# A minibinder against the strands of a chromophore lyase

Our target is chromophore lyase CpcS/CpeS 1 from Paulinella chromatophora. The site we are looking at consists mostly of beta strands, with a few loop residues, and the binder is a helical protein of 65 residues.

Here is the target: MYGYPVTTVFPPVSIEDFLSLSIGHWISLRSQFKCSSIDDNWHSSERGDIKLALGPSDNSNTRNLAISMGSQYAMKLEFFLDGRLQSENCIIGTWQIWPDGSLELSYHDANGNEQCERIWFMKTNLRLRSTVAFNQDGTLRQASFCSEIRRVTKHKL

And here is the starting binder: MSEKAYRKLLEFKNSDSPLVRSWAKRVLKELKEGDDEDFIEYIEELLEPGNSDEFLSKVRMIVRR

A model of the two together, with the target as the first chain:
Amino acid sequence: MYGYPVTTVFPPVSIEDFLSLSIGHWISLRSQFKCSSIDDNWHSSERGDIKLALGPSDNSNTRNLAISMGSQYAMKLEFFLDGRLQSENCIIGTWQIWPDGSLELSYHDANGNEQCERIWFMKTNLRLRSTVAFNQDGTLRQASFCSEIRRVTKHKL
Amino acid sequence: MSEKAYRKLLEFKNSDSPLVRSWAKRVLKELKEGDDEDFIEYIEELLEPGNSDEFLSKVRMIVRR
Repeated sequence: MYGYPVTTVFPPVSIEDFLSLSIGHWISLRSQFKCSSIDDNWHSSERGDIKLALGPSDNSNTRNLAISMGSQYAMKLEFFLDGRLQSENCIIGTWQIWPDGSLELSYHDANGNEQCERIWFMKTNLRLRSTVAFNQDGTLRQASFCSEIRRVTKHKL
Repeated sequence: MSEKAYRKLLEFKNSDSPLVRSWAKRVLKELKEGDDEDFIEYIEELLEPGNSDEFLSKVRMIVRR
């Protein structure tokens, strides 16, 4: 029996399908807004390259995503089936998939600051990501919005 | 890029949301500097009326928190 189904199920309804659809090389177009004592409306935008791959898994109760950004940065996220989110052997927060097909991540970053992200596919090759980060005192530190556009293999030209 | 998508992009450049404005400025820069056909196609798809409304809805969710 040859490949069936031919296309991915859309939108993904499980963490396995969500992570599987996430694999690839992505152009990231991020805009962000930072709060500061000097300029409360500081804005910036940037382009990035993101590589997402399925990471090794002991096949217990985790699904692993390896994330590379540029040549210098790599990380892994481990998604436990019970909703726990882990990085570098530490539970950093939680994940859930909402009825609209979006993945929510709620976690603390390396500095202990709370972050909440929502990620969803508009199309197979187009993702959107929203992120809100808070200072440890609970005040808003940063908000960002990102569109992620999958590179086709021809970017190797 | 289609004229309809370009007009929507200019609307976004004048959005009352600084996140949307910043995003639109970056997209315009990328369109000027490069001609990745898949990039253009996906930006046009994002800017279609139903998709662009969802885009704006998600951005507004960021601010409401």

Every structure and verdict here comes from prediction, not from measurement. We compare each variant with the best design so far, which I call the template. Swaps are always in the binder, and the partners I name for them belong to the target.

## The faces of helices 2 and 4

We begin with Lys58Val and Val59Trp in helix 4. The starting binder has no reliable placement on the target, so I cannot say what either old residue touches. The predicted verdict is probably destabilizing for binding. This variant has no settled placement either, leaving no contacts to explain the result.

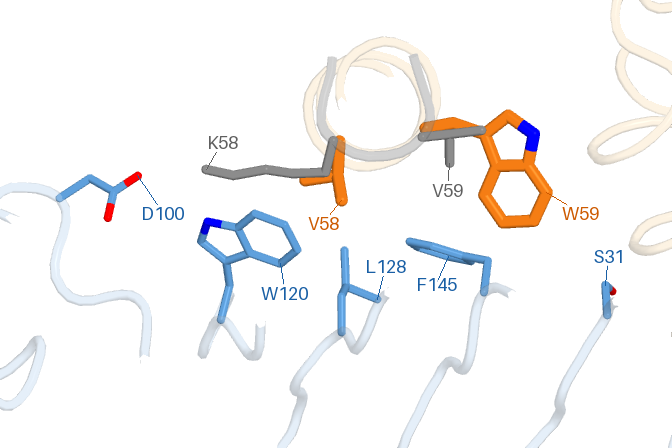
Lys58Val and Val59Trp near target Asp100, Trp120 and Phe145, with old side chains in gray, new ones in orange and target residues in blue. Here and below, any dashes link polar atoms that lie close in one sampled model; the text follows the consensus of the predictions, so the two can differ.

Next come Leu19Gly in helix 2 and Glu54Lys in helix 4, again with no known partners. When we examine predicted binding, the result is a loss relative to the template. The docking stays uncertain, though glycine may cost the helix some stability.

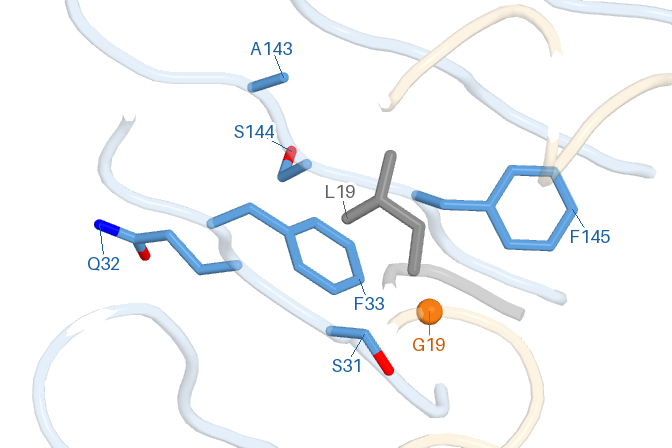
Leu19Gly with target Ser31, Gln32, Phe33 and Ser144.

Now take Trp23Ser, Glu30Asp and Lys58Trp, on the same unplaced binder. Together they are expected to make it inferior to the template. One tryptophan leaves and another arrives, but without a dependable complex we cannot assign blame.

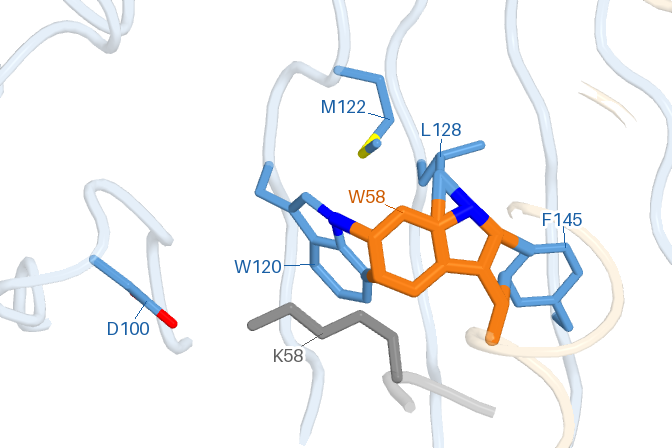
Lys58Trp with target Asp100, Trp120, Leu128 and Phe145.

Ser22Asn, Trp23Phe and Arg26Phe all sit in helix 2, whose partners are still undefined. Predicted affinity turns out about unchanged. No clear binding mode emerges, and we keep the starting design.

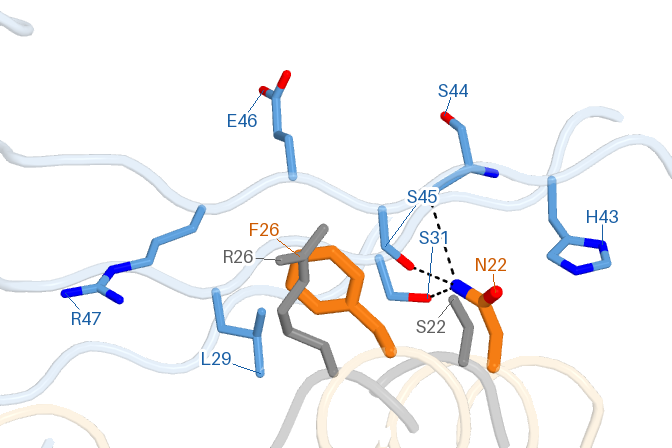
Arg26Phe and Ser22Asn with target Leu29, Ser31, Ser45 and Arg47.

What about Ser22Gly with Lys58Arg? Neither old residue has a contact we can trust. Swapped into the template, the pair boosts predicted binding, and we carry both forward.

We now have an interface to read. Arg58 forms a salt bridge with target Asp100 and lies against Trp120, while Gly22 just grazes target Ser31 and Ser45. Arginine's flat, charged head suits an acid beside an aromatic ring, and glycine may let helix 2 approach the strands. Either swap could be responsible.

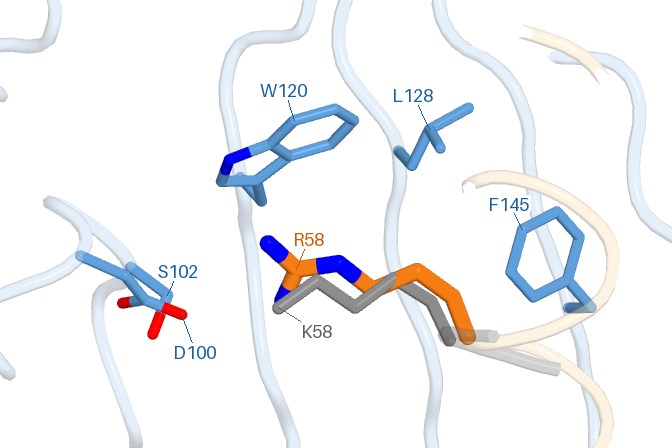
Lys58Arg with target Asp100, Trp120, Leu128 and Phe145.

## Where helices 2 and 3 meet the strands

Consider Leu19Tyr, Arg26Gln and Phe39Met. Leu19 makes a backbone hydrogen bond to target Ser31 and nestles among Gln32, Phe33, Ala143 and Ser144. Arg26 lies along target Leu29, Glu46 and Arg47 and bonds to the Ser45 backbone. Phe39 covers target Leu29 and Ile149.

This variant gives a loss in predicted affinity. The binder shifts: Tyr19 keeps only Phe33, Gln26 bonds to target Ser31 and the Arg30 backbone, and Met39 leaves Ile149. New salt bridges reach target Arg47, but binder Trp23 loses its hydrogen bond to target Ser147. The original trio seems to hold a more favorable alignment.

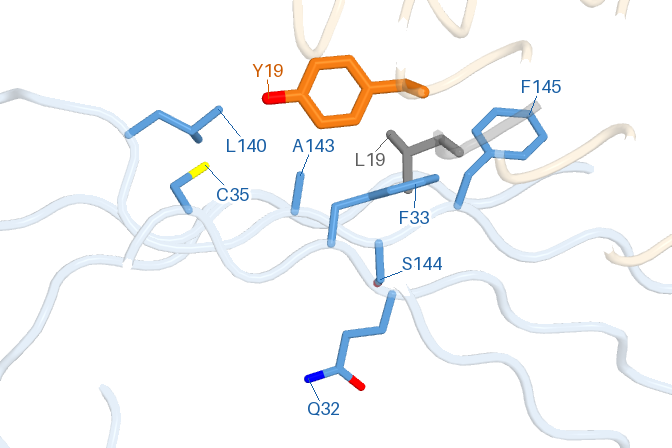
Leu19Tyr with target Gln32, Phe33, Ala143 and Ser144.

In helix 3 we have Tyr42Glu and Leu46Trp. Tyr42 hydrogen-bonds to target Asn125 and rests on Ile149, and Leu46 touches target Met122. The computed verdict is destabilizing for binding. The binder can no longer be placed reliably. A charge beside Ile149 or an oversized ring at position 46 might be the cause, but that is conjecture.

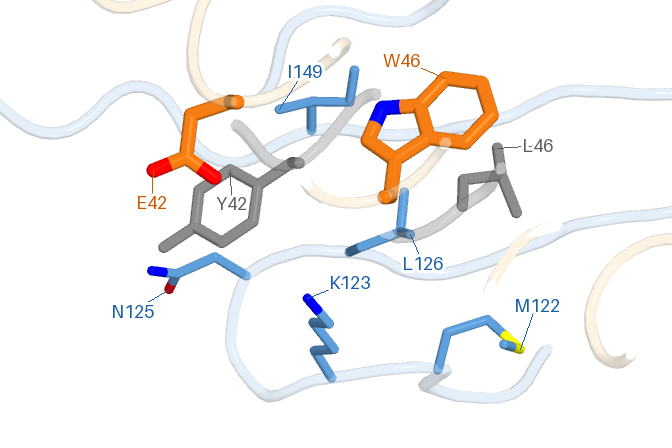
Tyr42Glu and Leu46Trp with target Met122, Asn125, Leu126 and Ile149.

## Where helices 3 and 4 meet the strands

Now we turn to Glu54Met and Arg58Ile. Glu54 only brushes target Trp120 and Met122, while Arg58 engages Asp100 and Trp120. For modelled binding, the result is a loss against the template.

Both new residues find nonpolar company, Met54 with target Trp120 and Met122, and Ile58 with Trp120, Leu128 and Phe145. Yet the salt bridge goes, and binder Leu19 loses much of its packing. Added hydrophobic contact apparently does not repay those losses.

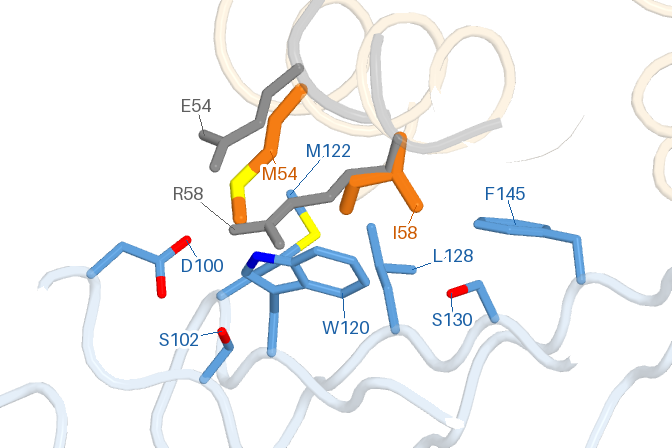
Arg58Ile and Glu54Met with target Asp100, Trp120, Met122 and Phe145.

The next pair is Leu46Met and Ile62Ser. Leu46 meets target Met122, and Ile62 sits against target Ser130, Ala143 and Phe145. These swaps are predicted to make the binder superior to the template, so both go forward.

Met46 reaches target Leu126, Leu128 and Ser147, Ser62 only skims the surface, and binder Arg65 gains a hydrogen bond to the backbone of target Gly138. Flexible methionine may fit better, or the smaller serine may let helix 4 settle.

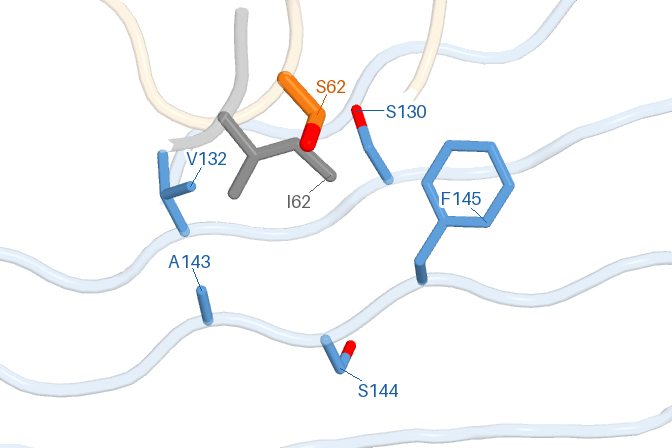
Ile62Ser with target Ser130, Val132, Ala143 and Phe145.

Then come Met46Leu and Val63Leu. Met46 has the partners we just saw, and Val63 lightly touches target Val132 and Ala143. Predicted affinity turns out probably lower, and the template stays. Leu46 keeps only Leu126, Leu63 remains peripheral, and binder Trp23 and Arg65 lose hydrogen bonds, although Arg26 regains one. Those losses may matter in this setting.

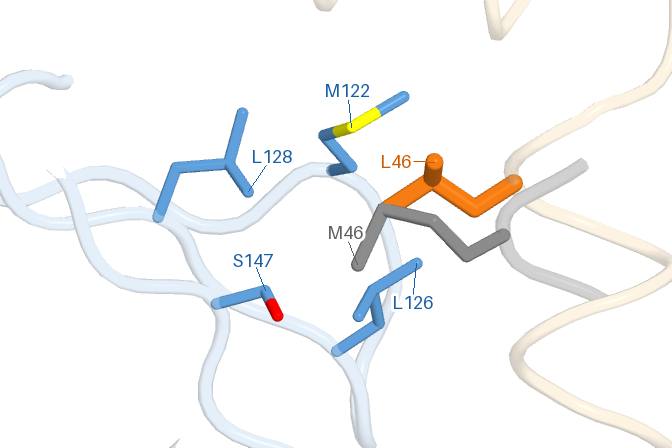
Met46Leu with target Met122, Leu126, Leu128 and Ser147.

Now combine Met46Leu and Val63Leu with Tyr42Gly, which removes a ring lying against target Asn125 and Ile149. Put into the template, these swaps greatly boost predicted binding, and we keep all three.

Only Tyr42Gly separates this variant from the previous one, so it earns the credit in this background. Yet Gly42 hardly reaches target Leu126 and Ile149. Leu46 again rests on Leu126, and Leu63 grazes Ala143. In helix 2, binder Arg26 meets target Leu29 and the Ser45 backbone, as in the previous variant, and Val27 now joins it on Leu29. My inference is that removing the ring lets the whole binder seat better. Glutamate removed it too, but brought a charge and came with Trp46.

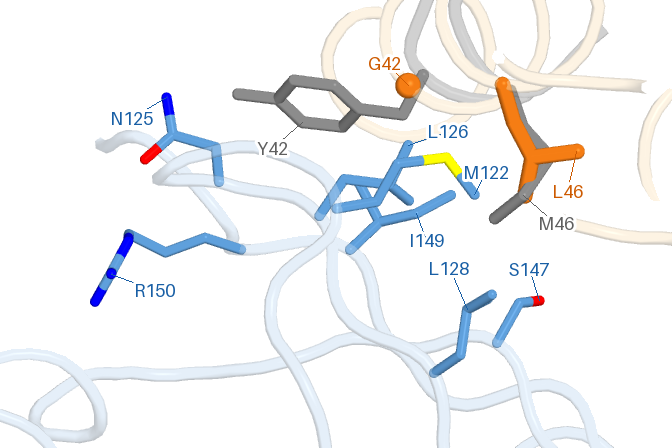
Met46Leu and Tyr42Gly with target Asn125, Leu126, Leu128 and Ile149.

## The Trp120 patch and the surrounding surface

Take Leu19Gly, Glu54Lys and Arg58Phe. Leu19 contacts target Ser31, Gln32 and Ser144, and Glu54 touches target Met122. Arg58 pairs with Asp100 while lying across Trp120, Leu128 and Phe145. This variant gives a large loss in predicted affinity.

Gly19 retains only glancing contacts, Lys54 moves to Trp120, and Phe58 keeps Trp120 and Leu128 but cannot form a salt bridge. Disturbing two helices at once plausibly explains the size of the drop.

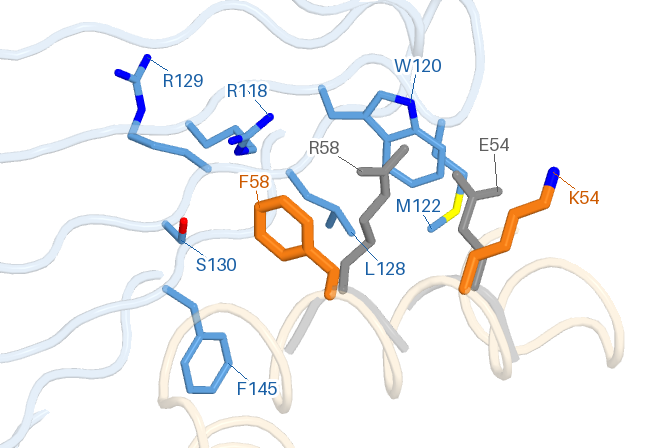
Arg58Phe and Glu54Lys with target Trp120, Met122, Leu128 and Ser130.

Next are Arg26Asn, Asp38Tyr and Glu54Phe. Arg26 hydrogen-bonds to target Ser45 and touches Leu29 and Glu46. Asp38 lies beside target Arg151 and bonds to the Val152 backbone, and Glu54 meets Met122. The predicted verdict is strongly destabilizing for binding.

Asn26 still touches Ser45, and Tyr38 touches target Val152 and Lys154, but neither keeps the hydrogen bonding. Binder Asp36 also loses its salt bridge to target Arg47. Phe54 spreads over Trp120, Met122 and Leu128, so again extra packing seems a poor exchange for polar contacts.

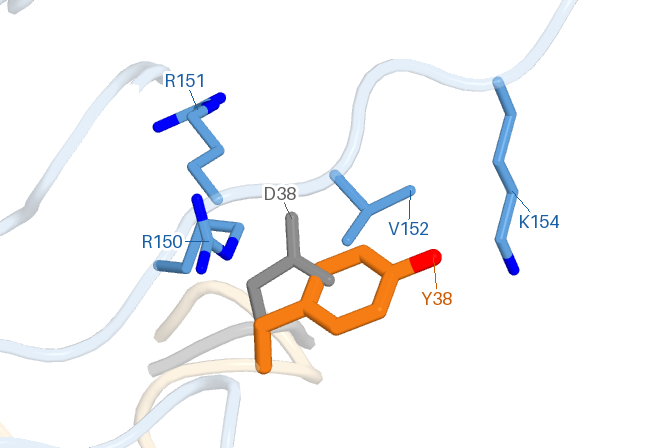
Asp38Tyr with target Arg150, Arg151, Val152 and Lys154.

Here are Arg58Lys and Ser62Val. Arg58 holds Asp100 and the nearby nonpolar patch, while Ser62 skims target Ser130, Val132 and Phe145. For predicted binding, the result is rough parity, and the template stays.

Lys58 keeps Trp120, Leu128 and Phe145 without the salt bridge, Val62 settles against Ser130 and Phe145, and binder Asp36 gains a bridge to target Lys156. The Asp100 bridge therefore looks dispensable here, perhaps because the new contacts compensate.

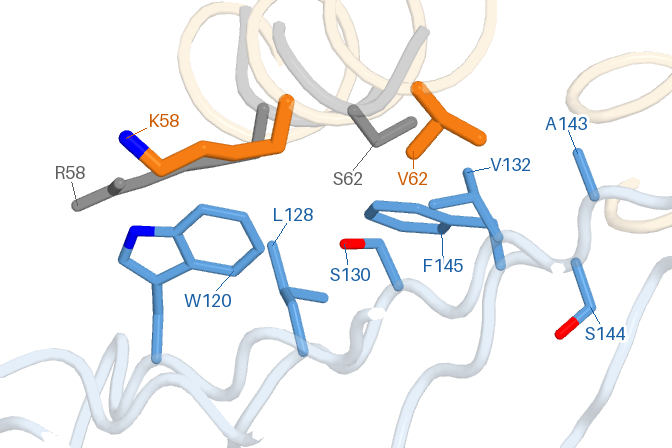
Arg58Lys and Ser62Val with target Trp120, Leu128, Ser130 and Phe145.

Now consider Asn51His, Arg58Phe and Ser62Ile. Asn51 touches target Met122, and Arg58 and Ser62 start as before. The swaps are expected to make the binder far inferior to the template.

His51 adds target Lys123, Phe58 leaves Asp100 and Trp120 for Arg118 and Ser130, and Ile62 meets only Ser130. Binder Asp36, Glu54 and Phe55 all lose contacts. The added bulk may unseat helix 4, though no single swap is isolated.

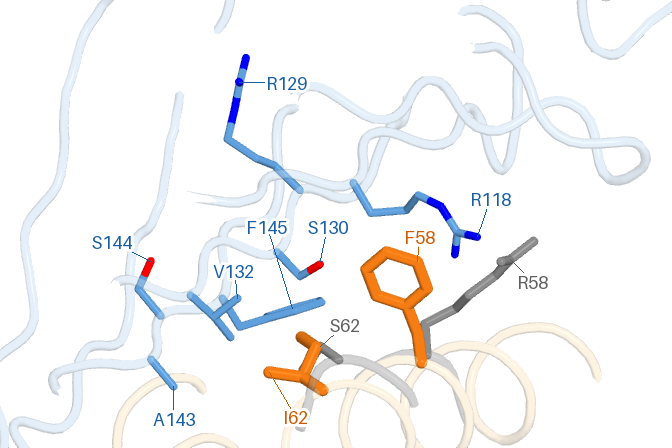
Arg58Phe and Ser62Ile with target Arg118, Ser130, Val132 and Phe145.

## The whole interface

The best design carries Ser22Gly, Tyr42Gly, Lys58Arg, Ile62Ser and Val63Leu, with position 46 back at leucine. Its interface is modelled with confidence, and it is predicted to bind far better than the start.

Its sequence is: MSEKAYRKLLEFKNSDSPLVRGWAKRVLKELKEGDDEDFIEGIEELLEPGNSDEFLSRVRMSLRR

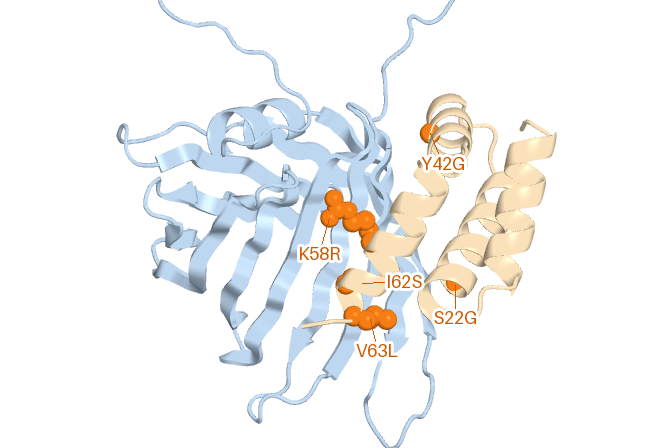
The final complex, with the target in pale blue, the binder in pale orange and side chains that differ from the start as orange spheres.

So what does this target want? The predictions favor nonpolar side chains over its strands: binder Leu19 by target Ser31 and Gln32, Val27 and Phe39 on Leu29, Ile43 on Ile149, Leu46 on Leu126, and Phe55 and Val59 on Phe145. They also favor matched polar partners: binder Trp23 with target Ser147, Arg26 with Ser45, and the acids Glu30, Asp36, Glu37 and Asp38 facing target Arg47, Arg151 and Lys154.

At binder position 58 they prefer a long, positively charged side chain, arginine or, alongside Val62, lysine. They favor small residues at 42 and possibly at 22 and 62. What they disfavor, though always in combined swaps, is replacing Leu19, shortening Arg26, putting a hydrophobic residue at 58, or trading hydrogen bonds and salt bridges for bulk.